Designing a minibinder against Tautomerase/MIF from Mycena venus

The binder covered a face of beta strands on Tautomerase/MIF from Mycena venus, where leucines and phenylalanines lay among histidines and other polar residues, and it reached onto the neighbouring loops. It was 83 residues long and met this surface with its first two helices. All structures and binding effects described here were computed, not measured.

Target sequence: MPHLLLLLNIPVSDDRAFARQFHKVSAKALGKPEAAITINITYNGTHAKGFLAFGLTVVGLDNPDSQVQEECKAIFFKFFTEELGIPEDRGFIHFHNPAYLGSAT

Starting binder: SEEFSEKQEFALEKFQMSFEALMGLIEVNPDAKDENTERVFRSILESRKEEVKKEIAEKGIPLTEEMEEFFERHREEFERALQ

Predicted starting complex, target first:
């Protein structure tokens, strides 16, 4: 089961509405039902002064090849640009598969 | 006081964001303290540190003692939060 950790360094006006939108786009990007993913969002205005507006870590995505990862990244960056106005050079996306999670997939 | 170059600060920002995301996750899940979850959280932080070190090496940015101390201080704070 993939787990997504998102940190936002910019304010959003409606945290619940954003979280629902992000859950939908994440399920689509990962090719999984919404119930098969978990999401945690940290809303951190303290880093509003930094260069990066978001950081996303995707934990435990099954059998990710590089093409799948690049397709996922494109969907996420488009979402952040369209919904929050974040340019692509102001965010990062990290895929991480710890060994003891990956063995179950 | 404080002296990371602009390029060093930019690279360290990615690590700091991962650290703060993990700290936020611990805060909202105080009862989810099992060994497997803690190992996953440690592996995320360690992986982010290694990716930053790889990035600065590729860009010719020096890895200084101050940067290593920065990583270690955050690792220590992270471990205290897991207790």
């Amino acid at each position: 089961m993939p787990h997504l950790l998102l940190l936002l360094n910019i304010p959003v006006s409606d945290d619940r509405a954003f979280a629902r939108q992000f859950h939908k786009v994440s399920a689509k990007a990962l090719g999984k039902p919404e119930a098969a993913i978990t999401i945690n969002i940290t809303y951190n205005g303290t880093h509003a002064k930094g260069f990066l507006a978001f950081g996303l870590t995707v934990v435990g995505l099954d059998n990710p090849d590089s093409q799948v990862q690049e397709e996922c990244k494109a969907i996420f960056f488009k979402f952040f640009t369209e919904e929050l106005g974040i340019p692509e050079d102001r965010g990062f996306i990290h895929f991480h598969n710890p060994a003891y999670l990956g063995s179950a997939t | 006081s404080e002296e990371f170059s602009e390029k060093q600060e930019f690279a360290l920002e990615k690590f700091q964001m991962s650290f703060e995301a993990l700290m936020g996750l611990i805060e909202v899940n105080p009862d989810a303290k099992d060994e497997n979850t803690e190992r996953v959280f440690r592996s995320i932080l360690e992986s982010r540190k290694e990716e930053v070190k790889k990035e600065i090496a590729e860009k010719g940015i020096p890895l200084t003692e101050e940067m290593e101390e920065f990583f270690e201080r955050h690792r220590e704070e992270f471990e205290r939060a897991l207790q």

The first candidate carried I44A, in helix 2 of the binder, where isoleucine had rested against the target's V59 and H96. With alanine swapped in, the binder ended up weaker in prediction. It could not be placed reliably on the target, but the shorter side chain plausibly left a gap. I44 stayed.

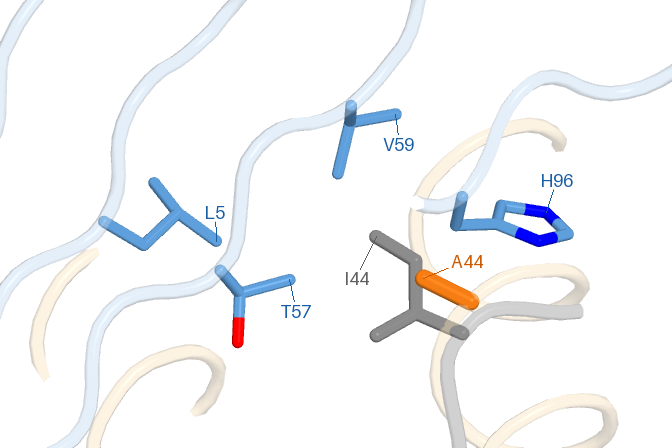
I44A is shown with the old side chain in gray, the new one in orange, and the target's L5, T57, V59 and H96 in blue. Only one of the repeated predictions is pictured each time, with dashes for its possible hydrogen bonds; some don't hold up in repeat predictions, and the text doesn't count them.

Next came S43T with R48T, both in helix 2. S43 had hydrogen-bonded to the target's H96, while R48 grazed its F92 and H94. Swapped into the starting design, the pair impaired predicted binding and was dropped. No dependable bound structure emerged. Threonine's branched side chain suits helices poorly, which may have mattered at either position.

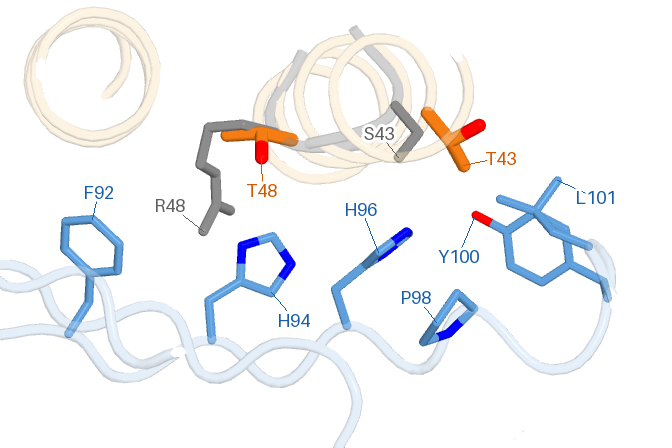
S43T and R48T are shown with the target's F92, H94 and H96.

L25K replaced a helix 1 leucine that lay against the target's L5 and N40. This variant's predicted grip was tighter than before, making it the best design so far. Lysine kept only the N40 contact. Its long side chain may have fitted well there, though the contacts did not explain the gain.

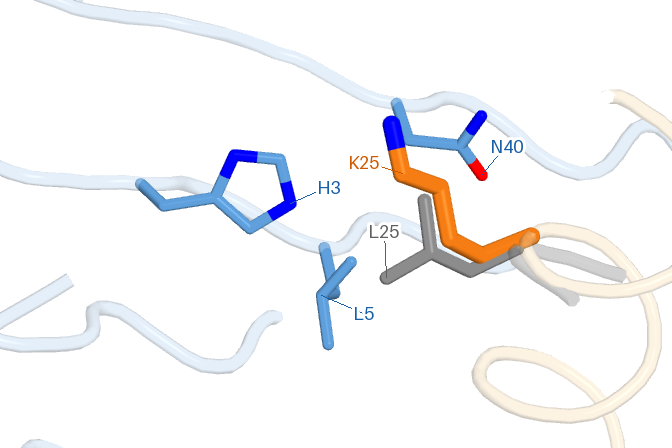
L25K is shown with the target's H3, L5 and N40.

E13L and G24L were evaluated together in helix 1. E13 had nestled against the target's G50, F51 and L52, hydrogen-bonding to the backbone of F51 and L52, while G24 skimmed the target's N40 and T42. The result was predicted to bind far more loosely than the best design so far and was discarded. Its placement was uncertain. Leucine cannot make glutamate's hydrogen bonds, and bulk at position 24 could have caused crowding, so either might have contributed.

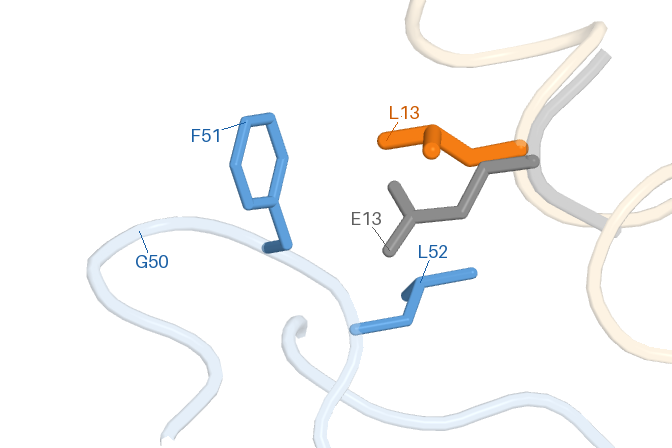
E13L is shown with the target's G50, F51 and L52.

K25F exchanged the lysine beside the target's N40 for an aromatic residue. With phenylalanine swapped in, the binder ended up stronger in prediction and became the best design so far. F25 met both L5 and N40 of the target. The binder's F41 also reached L5, although its I44 left the target's V59. Fuller burial of L5 probably helped.

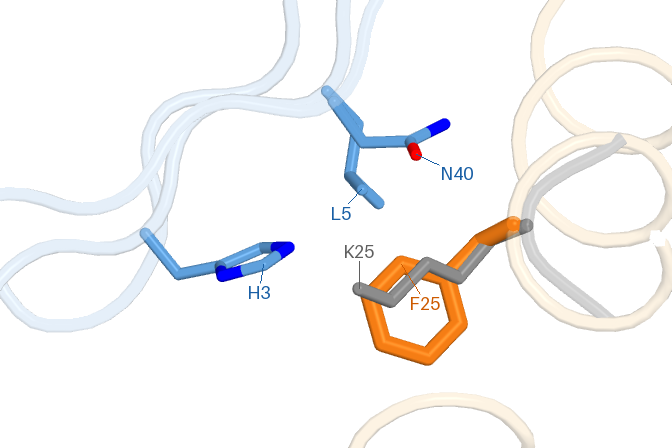
K25F appears with the target's H3, L5 and N40.

Another candidate combined F10Y and G24S in helix 1, where F10 had leaned on the target's F51 and G24 had brushed its N40 and T42. Swapped into the best design so far, they impaired modelled binding and were not kept. Tyrosine added contact with the target's L52 and serine hydrogen-bonded to its T42, but the binder's F41 lost the target's L5. The added contacts apparently did not repay that disturbance.

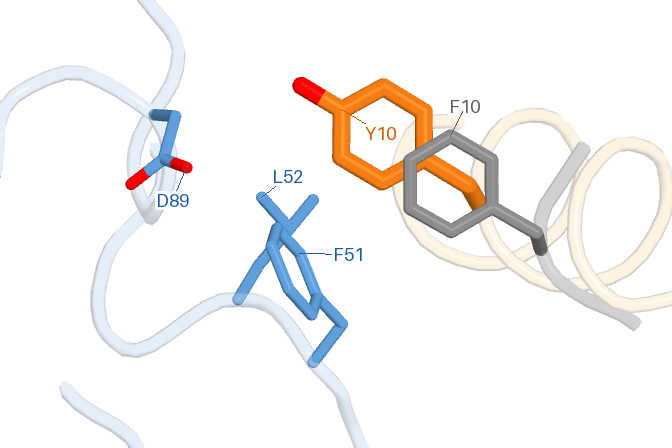
F10Y is shown with the target's F51, L52 and D89.

G24S was then tried alone, at the glycine facing the target's N40 and T42. Its predicted grip was looser than before, so glycine stayed. Serine again bonded to T42, and the binder's F41 again left the target's L5. Even a small side chain here may have shifted the binder enough to cost more than a hydrogen bond returned.

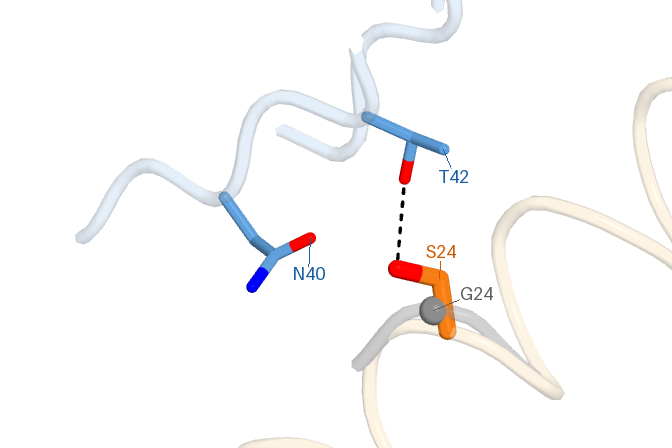
G24S is shown with the target's N40 and T42.

The next replacement evaluated was R48N, at a helix 2 arginine that by now lay against the target's H94 and hydrogen-bonded to it. The result was predicted to bind about as tightly as the best design so far and was not adopted. Asparagine hardly reached H94, suggesting that the arginine's bond had added little.

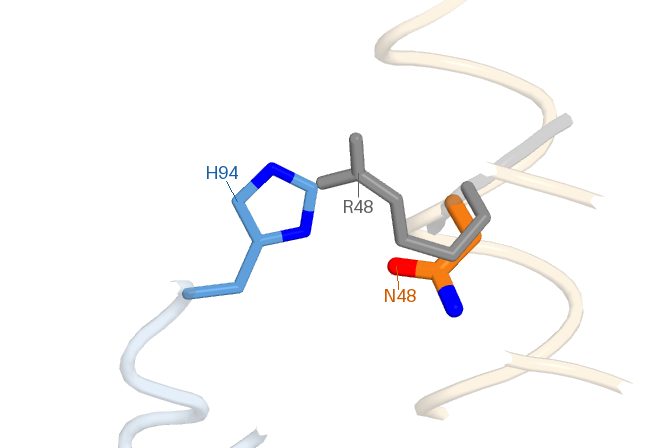
R48N is shown with the target's H94.

S18G and F25L came together in helix 1. S18 had lightly touched the target's T57 and F92, and F25 had covered its L5 and N40. With both swapped in, the binder ended up weaker in prediction, and neither was kept. Glycine only grazed F92, and leucine retained the ring's partners. Helix 2 contacts shifted, however, with F41 losing the target's L5. This fitted a preference for phenylalanine, though glycine could also have destabilized the helix.

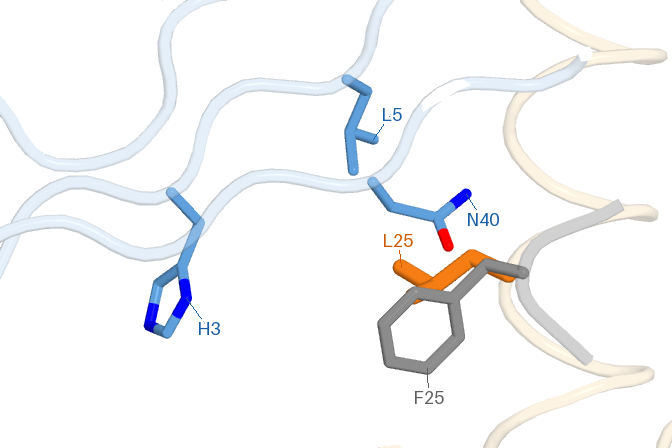
F25L is shown with the target's H3, L5 and N40.

E51M altered a helix 2 glutamate that had no lasting contact with the target. Swapped into the best design so far, it left predicted binding about the same and was passed over. Methionine settled against the target's H94, and helix 2 gained contacts with its V59 and F92, but the binder's F25 lost the target's L5. These changes may have cancelled out.

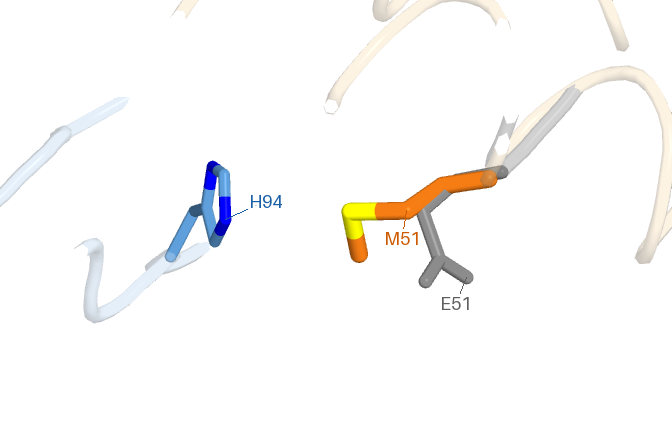
E51M is shown with the target's H94.

E13L was next tried alone, replacing the glutamate bonded to the backbone of the target's F51 and L52. The variant's predicted grip was looser than before, and E13 stayed. Leucine touched the target's G50 and L52 but lost F51 and the hydrogen bonds, the likely cost. The larger drop with G24L hinted that bulk at 24 also hurt, though that candidate had a different parent.

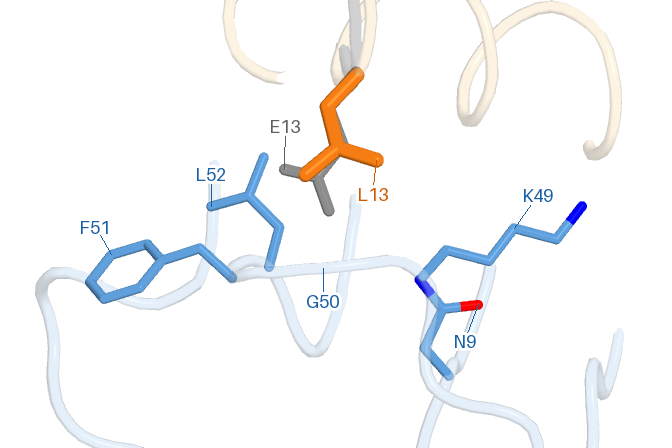
E13L appears with the target's N9, K49, G50, F51 and L52.

I44Q and R48N were evaluated as a pair in helix 2, where I44 had touched the target's H96 and R48 had bonded to its H94. The result was predicted to bind far more loosely than the best design so far and was discarded. Glutamine reached the target's T57, V59 and H96, asparagine scarcely met H94, and the binder's F41 lost the target's L5. Since R48N alone had been neutral, I44Q was the likelier cause, perhaps because it buried a polar amide without a bonding partner.

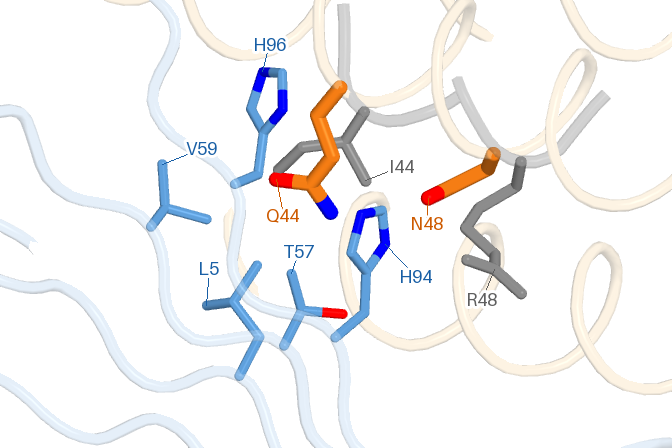
I44Q and R48N are shown with the target's T57, V59, H94 and H96.

E13M put a flexible, nonpolar side chain in place of the glutamate that held the backbone of the target's loop. With methionine swapped in, the binder ended up weaker in prediction, so glutamate remained. Methionine still touched the target's G50, F51 and L52, but without hydrogen bonds, and the binder's F25 and F41 both left the target's L5. Filling the same space was apparently not enough.

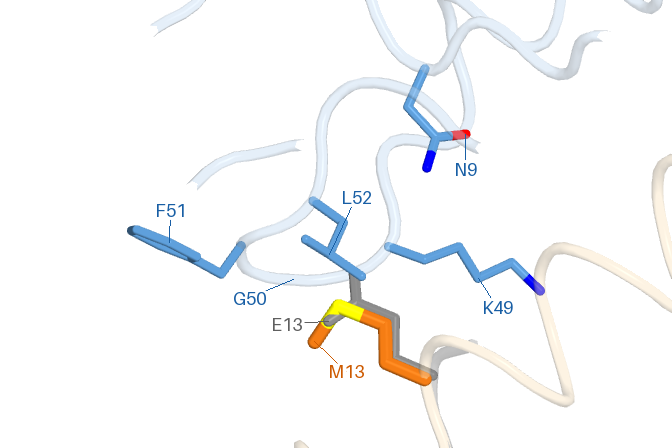
E13M is shown with the target's G50, F51 and L52.

K14R and M17Y changed the middle of helix 1. K14 had lain against the target's L52 and F92, and M17 among its L7, L52, F54 and F92. Swapped into the best design so far, they severely impaired predicted binding and were dropped. Arginine kept only F92. Tyrosine kept methionine's partners and hydrogen-bonded to the target's N9 and L52 backbone. A rigid ring may have strained this hydrophobic patch, but neither replacement was tested alone.

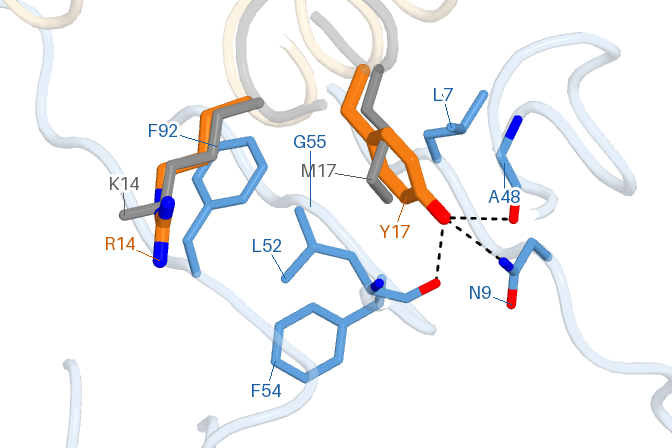
M17Y and K14R are shown with the target's L7, N9, L52, F54 and F92.

V28E in helix 1 was paired with S43R in helix 2. V28 had grazed the target's N40, and S43 had hydrogen-bonded to its H96. The variant's predicted grip was looser than before, and it was set aside. Glutamate only brushed the target's N40 and I41, arginine touched H96 without bonding, and the binder's V40 lost the target's P98. Arginine's bulk may have displaced helix 2, though V28E could have contributed.

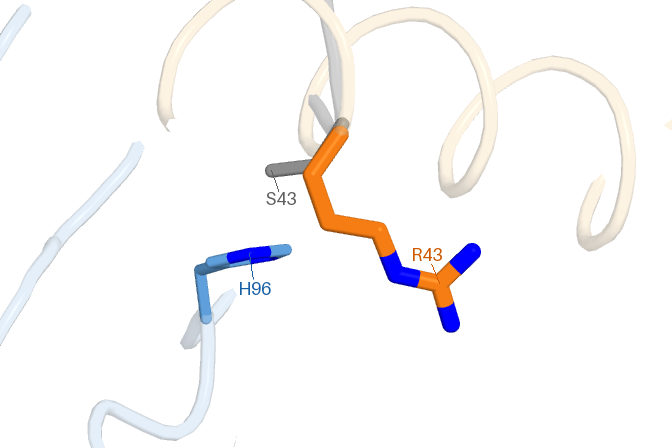
S43R is shown with the target's H96.

R48N was then evaluated with L82M. R48 had bonded to the target's H94, whereas L82, in helix 3, made no lasting target contact. The result was predicted to bind more tightly than the best design so far and took its place. Asparagine skimmed the target's H94 and H96, methionine stayed off the interface, and the binder's S43 lost its bond to H96. The contacts did not explain the gain. Because R48N alone had been neutral, L82M or the combination probably acted indirectly, perhaps through the binder's own fold.

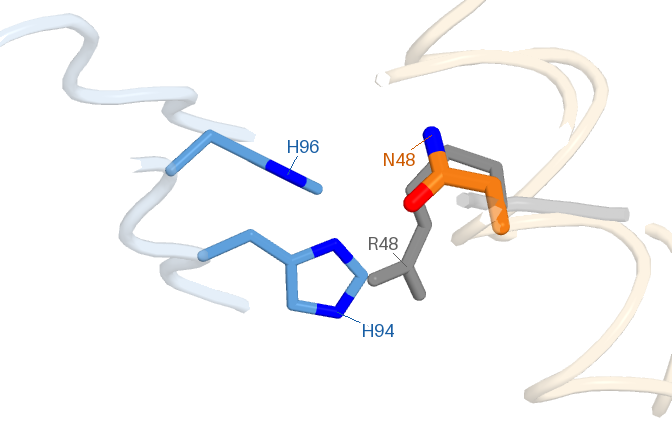
R48N appears with the target's H94 and H96.

L22G removed a helix 1 side chain that only just reached the target's L5. With glycine swapped in, the binder ended up much weaker in prediction, so leucine stayed. Glycine made no lasting contact, and the binder's F10 moved from the target's F51 to its L52 and F92. So large a loss at a marginal contact suggested that leucine had supported the binder's structure.

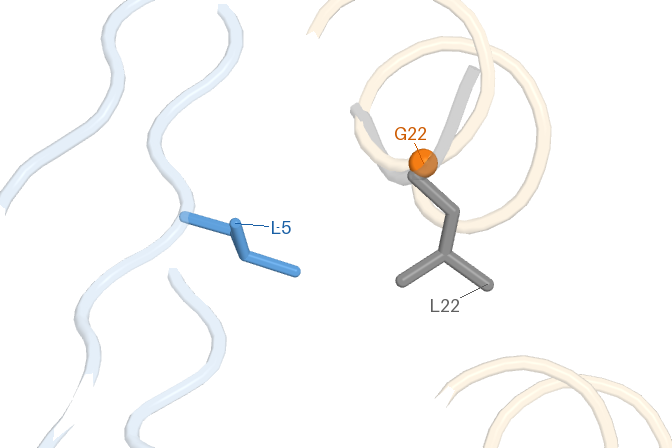
L22G is shown with the target's L5.

E13Y placed an aromatic ring where glutamate had bonded to the backbone of the target's F51 and L52. Swapped into the best design so far, it greatly impaired predicted binding and was not kept. Tyrosine touched the target's G50 and F51 but lost L52 and the hydrogen bonds. As with leucine and methionine, the missing bonds were the likely cost, perhaps compounded by the ring's bulk.

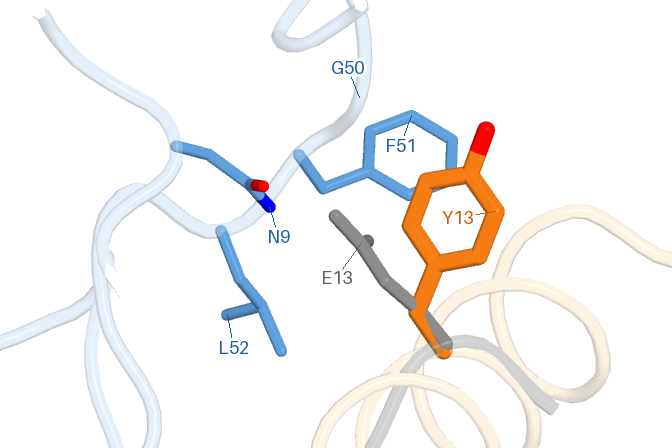
E13Y is shown with the target's N9, G50, F51 and L52.

The best design overall carried L25F, R48N and L82M. It was predicted to bind far better than the starting design, and its interface was modelled with confidence.

Final binder: SEEFSEKQEFALEKFQMSFEALMGFIEVNPDAKDENTERVFRSILESNKEEVKKEIAEKGIPLTEEMEEFFERHREEFERAMQ

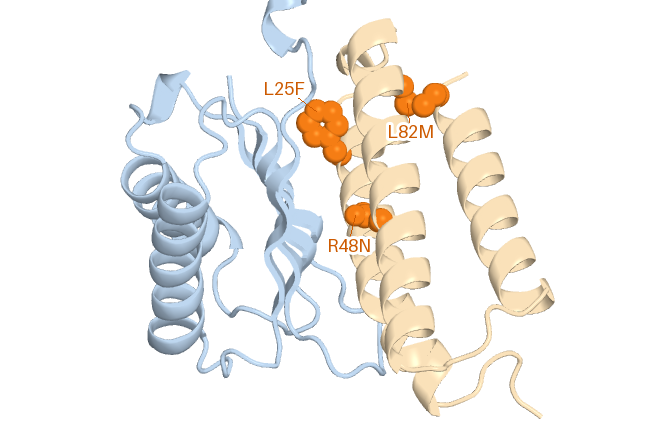
The final complex is shown with the target in pale blue, the binder in pale orange, and side chains that differ from the start as orange spheres.

Against this target, the predictions favored a hydrophobic interface with a specific polar anchor. That anchor was the binder's E13, bonded to the loop backbone at the target's F51 and L52, and leucine, methionine and tyrosine all fell short of it. Further along helix 1, the favored design had flexible, nonpolar M17 among the target's L7, L52, F54 and F92, glycine at 24, and aromatic F25 over the target's L5 and N40. In helix 2, hydrophobic V40 met the target's P98 and L101, F41 met its L5, and I44 met its H96. Binder positions 48 and 51 were more forgiving, accepting asparagine and methionine respectively, and M82 was favored in the company of N48.

The predictions argued against a small or polar residue at binder position 44, glycine at 22, and added bulk at 24. The paired replacements involving 14 and 17, or 43, also fared poorly, although their individual effects remained unresolved. Extra hydrogen bonds were no guarantee of improvement, and the favored designs preserved the loop anchor while improving the packing around the target's L5.